Q: The target is a DUF2171 domain-containing protein from Alphaproteobacteria: MVDFAKIKKNAEIIGADGVHVGTVDQIEPHRIRLKKEGTAPRQNHYISVGLIADIENGTVRLSANADVAVTLED

The starting design is an 86-residue minibinder: SAFSAAERKQIKKIVKAFLKNRGNKNKAAKELKKYLPDFSTDEVLKIVNSFYKLARRKKGKGGRRALVAALIQILMAFIARRRAQQ

The two are predicted to dock like this:
């Protein structure tokens, strides 16, 4: 049972395979905004809450492997 | 999100149908629309574009089984996203 209220800013996001995807910047009703990574200007990146499989000790685990999750980023 | 065994079987069928039609984006989208009649044309095109993007990233990495599994995850993610927005 996933309790989305447990998602906190700065939580790590990992794929189903345990590979790092990103870090939570902000939680929105239907999506999570990821912190920007790297030095180049970039648009905001989001992952749908529908992709969340579990929240494990503050870490957000997705139902898709990291390479799939990155492909689906908005 | 949880998918029943029946839903996962149908999703796998859709992904395999996409793979048979991957030579032409518009043909692949038309074929996918047959399986997802409730999705708009724009939504179907987004799914097809994501399928192609993933397939390009995985070119030369793993076999057909790994590609099918990744495409299944993409389709499941689009279905779950649509459900979360309703």
């Amino acid at each position: 049972m996933v309790d989305f209220a447990k998602i906190k800013k700065n939580a790590e996001i990992i794929g189903a395979d345990g590979v790092h995807v990103g870090t939570v910047d902000q939680i929105e009703p239907h999506r999570i905004r990821l912190k920007k990574e790297g030095t180049a200007p970039r648009q905001n990146h989001y992952i749908s809450v529908g992709l969340i499989a579990d929240i494990e000790n503050g870490t957000v685990r997705l139902s898709a492997n990291a390479d799939v999750a990155v492909t689906l980023e908005d | 999100s949880a998918f029943s065994a029946a839903e996962r079987k149908q999703i796998k069928k859709i992904v395999k149908a996409f793979l048979k039609n991957r030579g032409n984006k518009n043909k692949a989208a038309k074929e996918l629309k047959k399986y997802l009649p409730d999705f708009s044309t724009d939504e179907v095109l987004k799914i097809v574009n994501s399928f192609y993007k993933l397939a390009r990233r995985k070119k030369g990495k793993g076999g057909r089984r790994a590609l099918v599994a990744a495409l299944i995850q993409i389709l499941m993610a689009f279905i779950a996203r649509r459900r979360a927005q309703q």

Where do they meet?

A: Binder helices 3 and 4 cover a largely helical patch. From helix 3, Lys53 and Leu54 rest on target Thr71, Leu54 also meets target Val68, and Lys58 pairs with target Asp67. From helix 4, Gln73 lies against target Ala64 and Val68 and hydrogen-bonds to the Asn65 backbone, Ile74 and Phe78 cover target Leu72, and Arg81 meets target Ser48. All structures and outcomes here are computed predictions, not laboratory measurements.

Q: What does the first step, p.Arg57Gln with p.Ala80Tyr in the binder, do?

A: It is predicted to destabilize the complex, so the starting design remains the template, the best so far. Binder Arg57 grazes target Val70 and Thr71, and Ala80 grazes target Gly50. The variant has no reliable pose, and these faint contacts don't explain the loss.

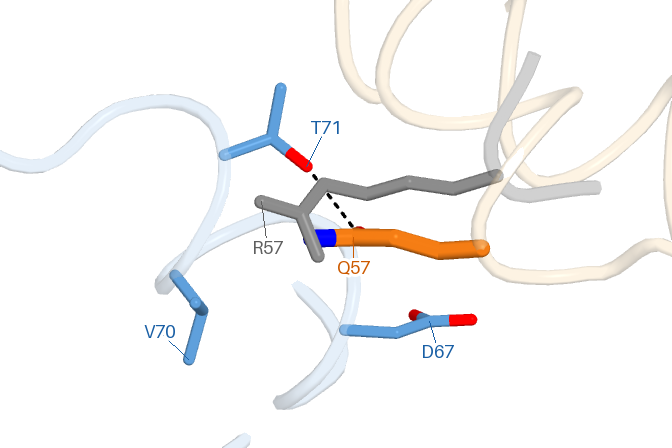
Mutation p.Arg57Gln, with the old side chain gray, the new one orange, and target Asp67, Val70 and Thr71 blue. Only one of the repeated predictions is pictured each time, with dashes for its possible hydrogen bonds; the text counts only contacts that most of the models share.

Q: And p.Leu54Ala?

A: This too is predicted to destabilize the complex and is dropped. No dependable pose emerges, but alanine is probably too short to cover target Val68 and Thr71 as leucine does.

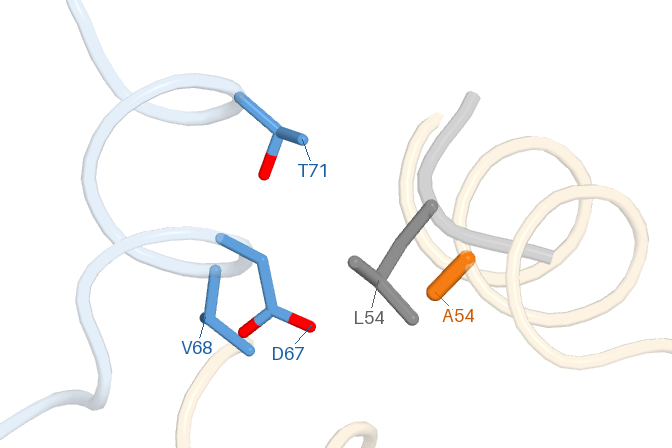
Mutation p.Leu54Ala beside target Asp67, Val68 and Thr71.

Q: What about p.Met76Asp with p.Ala80Lys?

A: The pair is predicted to stabilize the complex and enters the template. Both new residues brush target Ser63, and position 80 still skims target Gly50. Elsewhere, binder Ser50 gains packing and a hydrogen bond to the backbone at target Thr71, while Leu54 reaches target Asp67. The benefit may be indirect, and neither mutation can be credited alone.

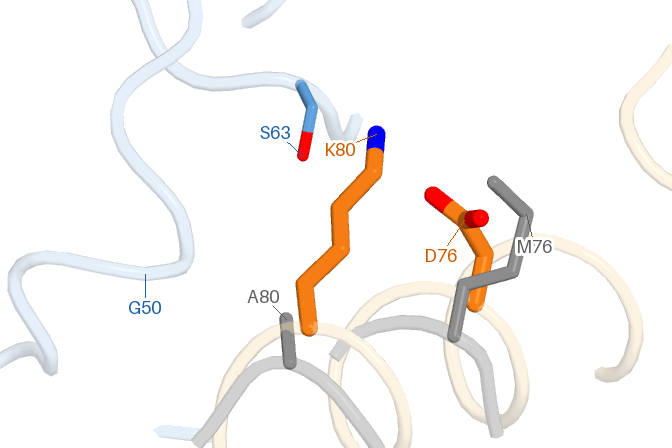
Mutations p.Met76Asp and p.Ala80Lys near target Gly50 and Ser63.

Q: How do p.Leu54Thr, p.Gln73Tyr and p.Lys80Arg fare?

A: They are predicted to destabilize the complex greatly, so the template stands. The pose is uncertain. Threonine offers target Val68 less nonpolar surface, and tyrosine may not reproduce glutamine's bond to target Asn65.

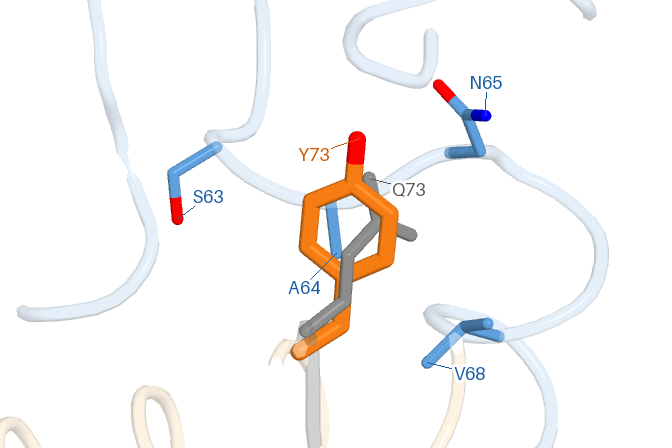
Mutation p.Gln73Tyr with target Ala64, Asn65 and Val68.

Q: And p.Leu54Arg, p.Ala70Val, p.Gln73Arg and p.Gln85Thr together?

A: Strong destabilization is predicted, and none is kept. Binder Ala70 and Gln85 only skim target Val68 and His30, respectively. Without a trustworthy pose, one inference is that two charged arginines suit the nonpolar surface around target Val68 poorly.

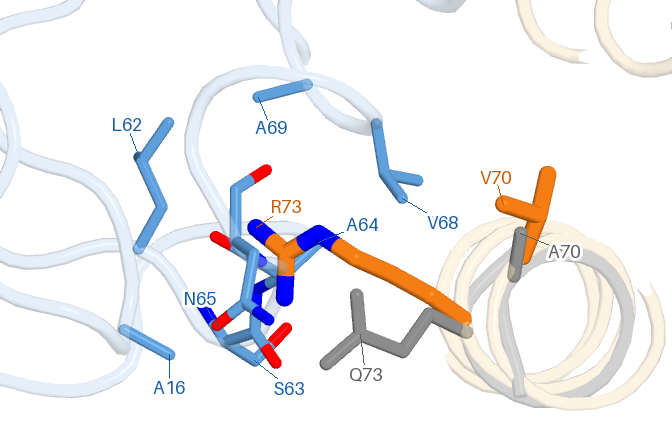
Mutations p.Gln73Arg and p.Ala70Val, overlaid on the template's pose, near target Ala64, Asn65 and Val68.

Q: What happens with p.Ala70Lys, p.Gln73Met and p.Ala77Gly?

A: This step is predicted to destabilize the complex severely and is discarded. The variant cannot be placed reliably. Methionine lacks the amide that bonds to target Asn65, and glycine may loosen the binder helix beside target Leu51 and Leu72.

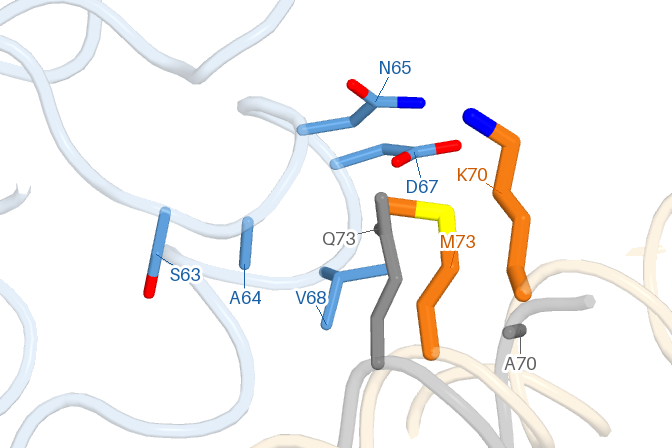
Mutations p.Gln73Met and p.Ala70Lys, overlaid on the template's pose, near target Asn65, Asp67 and Val68.

Q: What of p.Leu54Phe, p.Val68Thr and p.Arg81Glu?

A: Together they are predicted to stabilize the complex, and all carry forward. Binder Phe54 keeps leucine's contacts with target Asp67, Val68 and Thr71, perhaps covering them more fully. Binder position 68 has no lasting contact either way. Glu81 hydrogen-bonds to target Ser48, replacing arginine's packing there and its salt bridge to target Asp74, while binder Ala84 loses a backbone hydrogen bond to target His30. The mutations' shares cannot be separated.

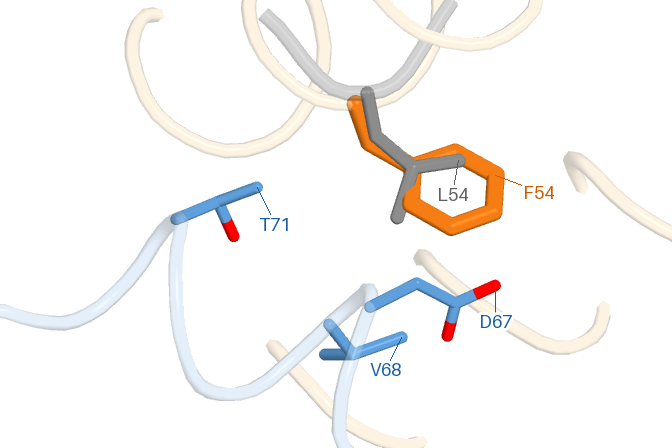
Mutation p.Leu54Phe against target Asp67, Val68 and Thr71.

Q: And p.Gln73Lys alone?

A: It is predicted to destabilize the complex sharply, leaving the template unchanged. Glutamine fits against target Ala64, Asn65 and Val68 while bonding to the Asn65 backbone. Lysine yields no credible pose, suggesting that a charged amine cannot replace that neutral amide.

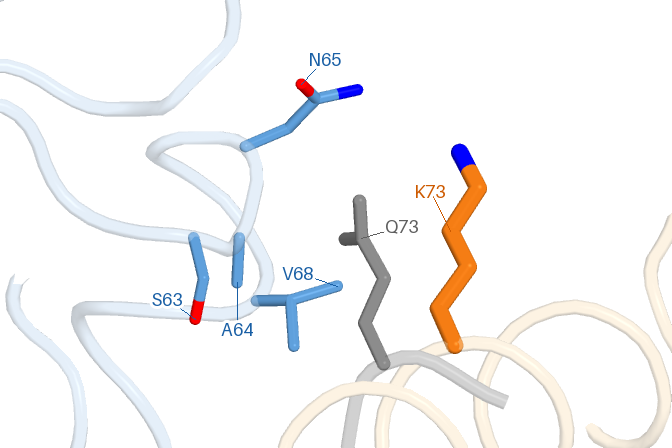
Mutation p.Gln73Lys beside target Ala64, Asn65 and Val68.

Q: What does p.Glu81Ser do?

A: Serine is predicted to stabilize the complex and joins the template. It keeps the hydrogen bond to target Ser48, and binder Ala77 now settles against target Leu51 and Leu72. The shorter side chain may let helix 4 sit closer in this design.

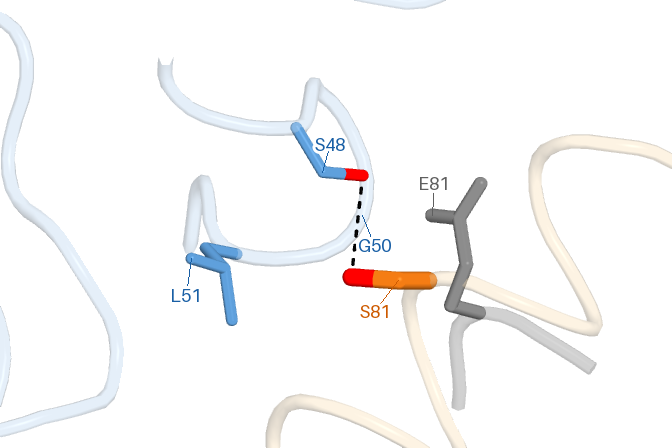
Mutation p.Glu81Ser near target Ser48, Gly50 and Leu51.

Q: How about p.Lys58Gly, p.Gln73Leu and p.Ile74Thr?

A: A large destabilization is predicted, so they are dropped. The pose is unresolved, but glycine cannot form the salt bridge to target Asp67, leucine's side chain cannot bond to target Asn65, and threonine offers target Leu72 less hydrophobic surface.

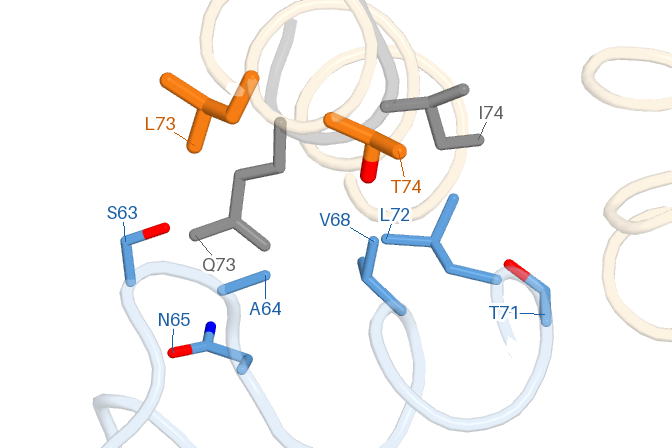
Mutations p.Gln73Leu and p.Ile74Thr, overlaid on the template's pose, near target Asn65, Val68 and Leu72.

Q: And p.Gln73Leu with p.Phe78Leu and p.Ser81Asn?

A: These are also predicted to destabilize the complex greatly, and the template holds. No clear pose results. Losing glutamine's bond is a plausible cause, though contacts with target Leu72 and Ser48 could suffer too.

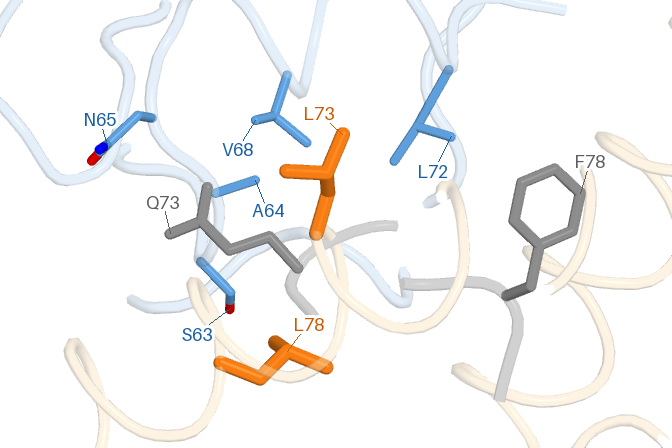
Mutations p.Gln73Leu and p.Phe78Leu with target Asn65, Val68 and Leu72.

Q: What follows from p.Asn26Lys, p.Ala55Val, p.Phe78Arg and p.Ser81Glu?

A: The set is predicted to stabilize the complex and becomes the template. Binder positions 26 and 55 make no persistent contact before or after. Arg78 keeps phenylalanine's packing against target Leu72 and adds a salt bridge to target Asp74. Glu81 rests on target Ser48 without serine's hydrogen bond, close to the like charge of Asp74. The new bridge may outweigh that repulsion, but this step isolates nothing.

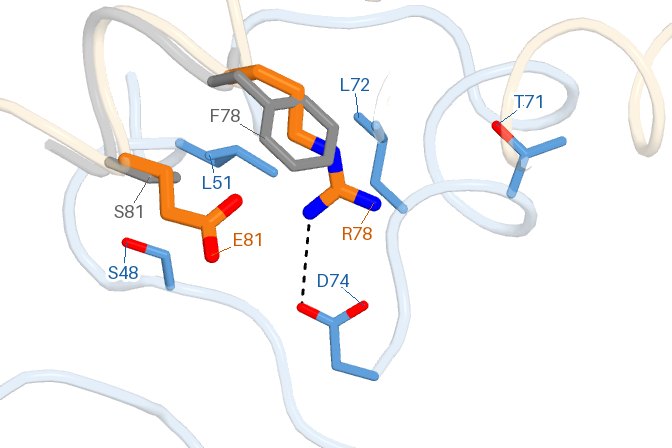
Mutations p.Ser81Glu and p.Phe78Arg near target Ser48, Leu72 and Asp74.

Q: And p.Ala66Glu?

A: Predicted stability is about unchanged, so the template keeps alanine, which has no regular target contact. Glutamate approaches the negative target Asp67, apparently at little cost.

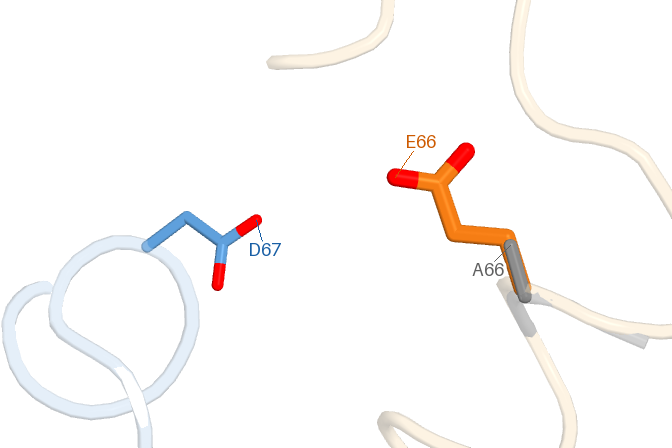
Mutation p.Ala66Glu near target Asp67.

Q: What about p.Gln73Ile with p.Ala77Phe?

A: They are predicted to destabilize the complex heavily and are set aside. Binder Ile73 retains target Val68 but loses Ala64 and Asn65, including the hydrogen bond. Phe77 adds target Ser48 to its Leu51 and Leu72 contacts, yet binder Arg78 and Glu81 lose their packing. The ring may crowd its neighbours away.

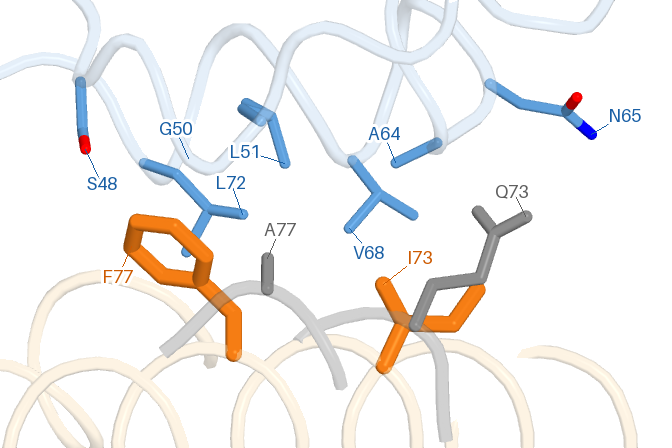
Mutations p.Ala77Phe and p.Gln73Ile with target Ser48, Leu51, Val68 and Leu72.

Q: How do p.Ser50Leu, p.Lys53Met, p.Gln73Met and p.Glu81Gln compare?

A: The prediction is a far less stable complex, so none is adopted. There is no convincing pose. The first three remove side chains that hydrogen-bond to the target backbone at Thr71, Val70 and Asn65, respectively, which probably outweighs any relief of repulsion near target Asp74.

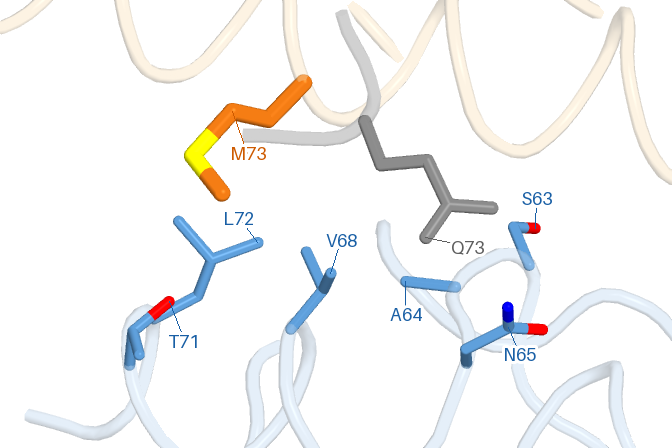
Mutation p.Gln73Met beside target Ala64, Asn65 and Val68.

Q: And p.Arg78Lys?

A: It is predicted to destabilize the complex strongly, so arginine stays. Despite its matching charge, lysine loses the bridge to target Asp74 and only grazes Leu72. Binder Ser50 and Arg57 lose hold of target Thr71 and Val70, although binder Lys80 gains contact with target Gly50 and a bond to the Ile52 backbone. Arginine's reach and broad guanidinium group seem to matter.

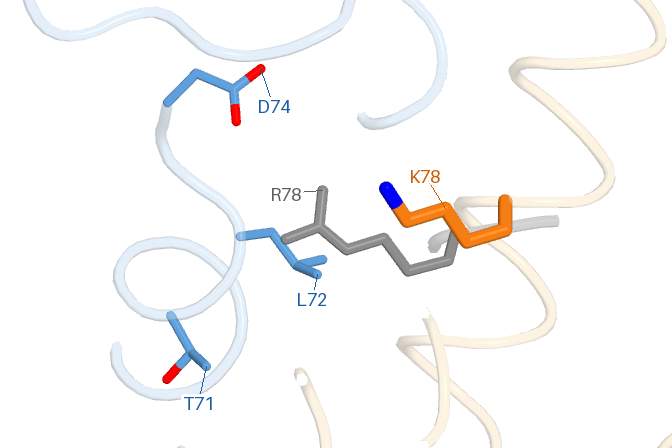
Mutation p.Arg78Lys with target Thr71, Leu72 and Asp74.

Q: What do p.Lys34Arg and p.Ser50Ala do?

A: They are predicted to destabilize the complex greatly and are not kept. Binder position 34 has no steady partner on the target either way. Ala50 still touches target Thr71 but loses the hydrogen bond, and binder Ala77 slips off target Leu51 and Leu72. The missing hydroxyl is the likelier cause, though it is not isolated.

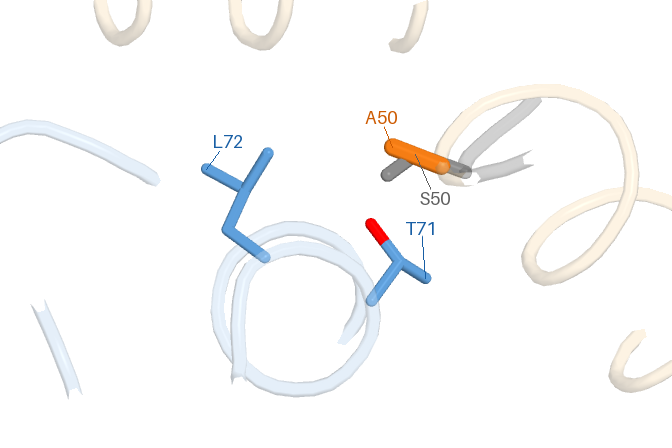
Mutation p.Ser50Ala beside target Thr71 and Leu72.

Q: Which design is best overall?

A: The template from the step introducing Arg78, whose complex is predicted to be far more stable than the starting one: SAFSAAERKQIKKIVKAFLKNRGNKKKAAKELKKYLPDFSTDEVLKIVNSFYKFVRRKKGKGGRRALTAALIQILDARIKERRAQQ

It carries p.Asn26Lys, p.Leu54Phe, p.Ala55Val, p.Val68Thr, p.Met76Asp, p.Phe78Arg, p.Ala80Lys and p.Arg81Glu.

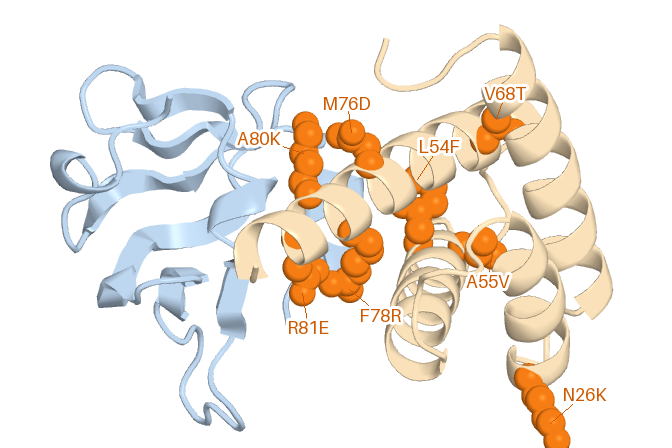
The final complex, with the target pale blue, the binder pale orange, and side chains that differ from the start as orange spheres.

Q: So what does this target want from a binder?

A: The predictions favor nonpolar cover over target Val68, Thr71 and Leu72, edged by hydrogen bonds to the target's backbone. On the binder, that means a large hydrophobic residue at 54, glutamine at 73, and probably serine at 50, lysine at 53 and alanine at 77. Positive side chains meet the target's acids: Lys58 pairs with target Asp67, and Lys46 and Arg78 with target Asp74. Binder position 81 accepts serine or glutamate, depending on context. The predictions argue against shrinking residue 54, exchanging Arg78 for lysine and, most consistently, replacing Gln73.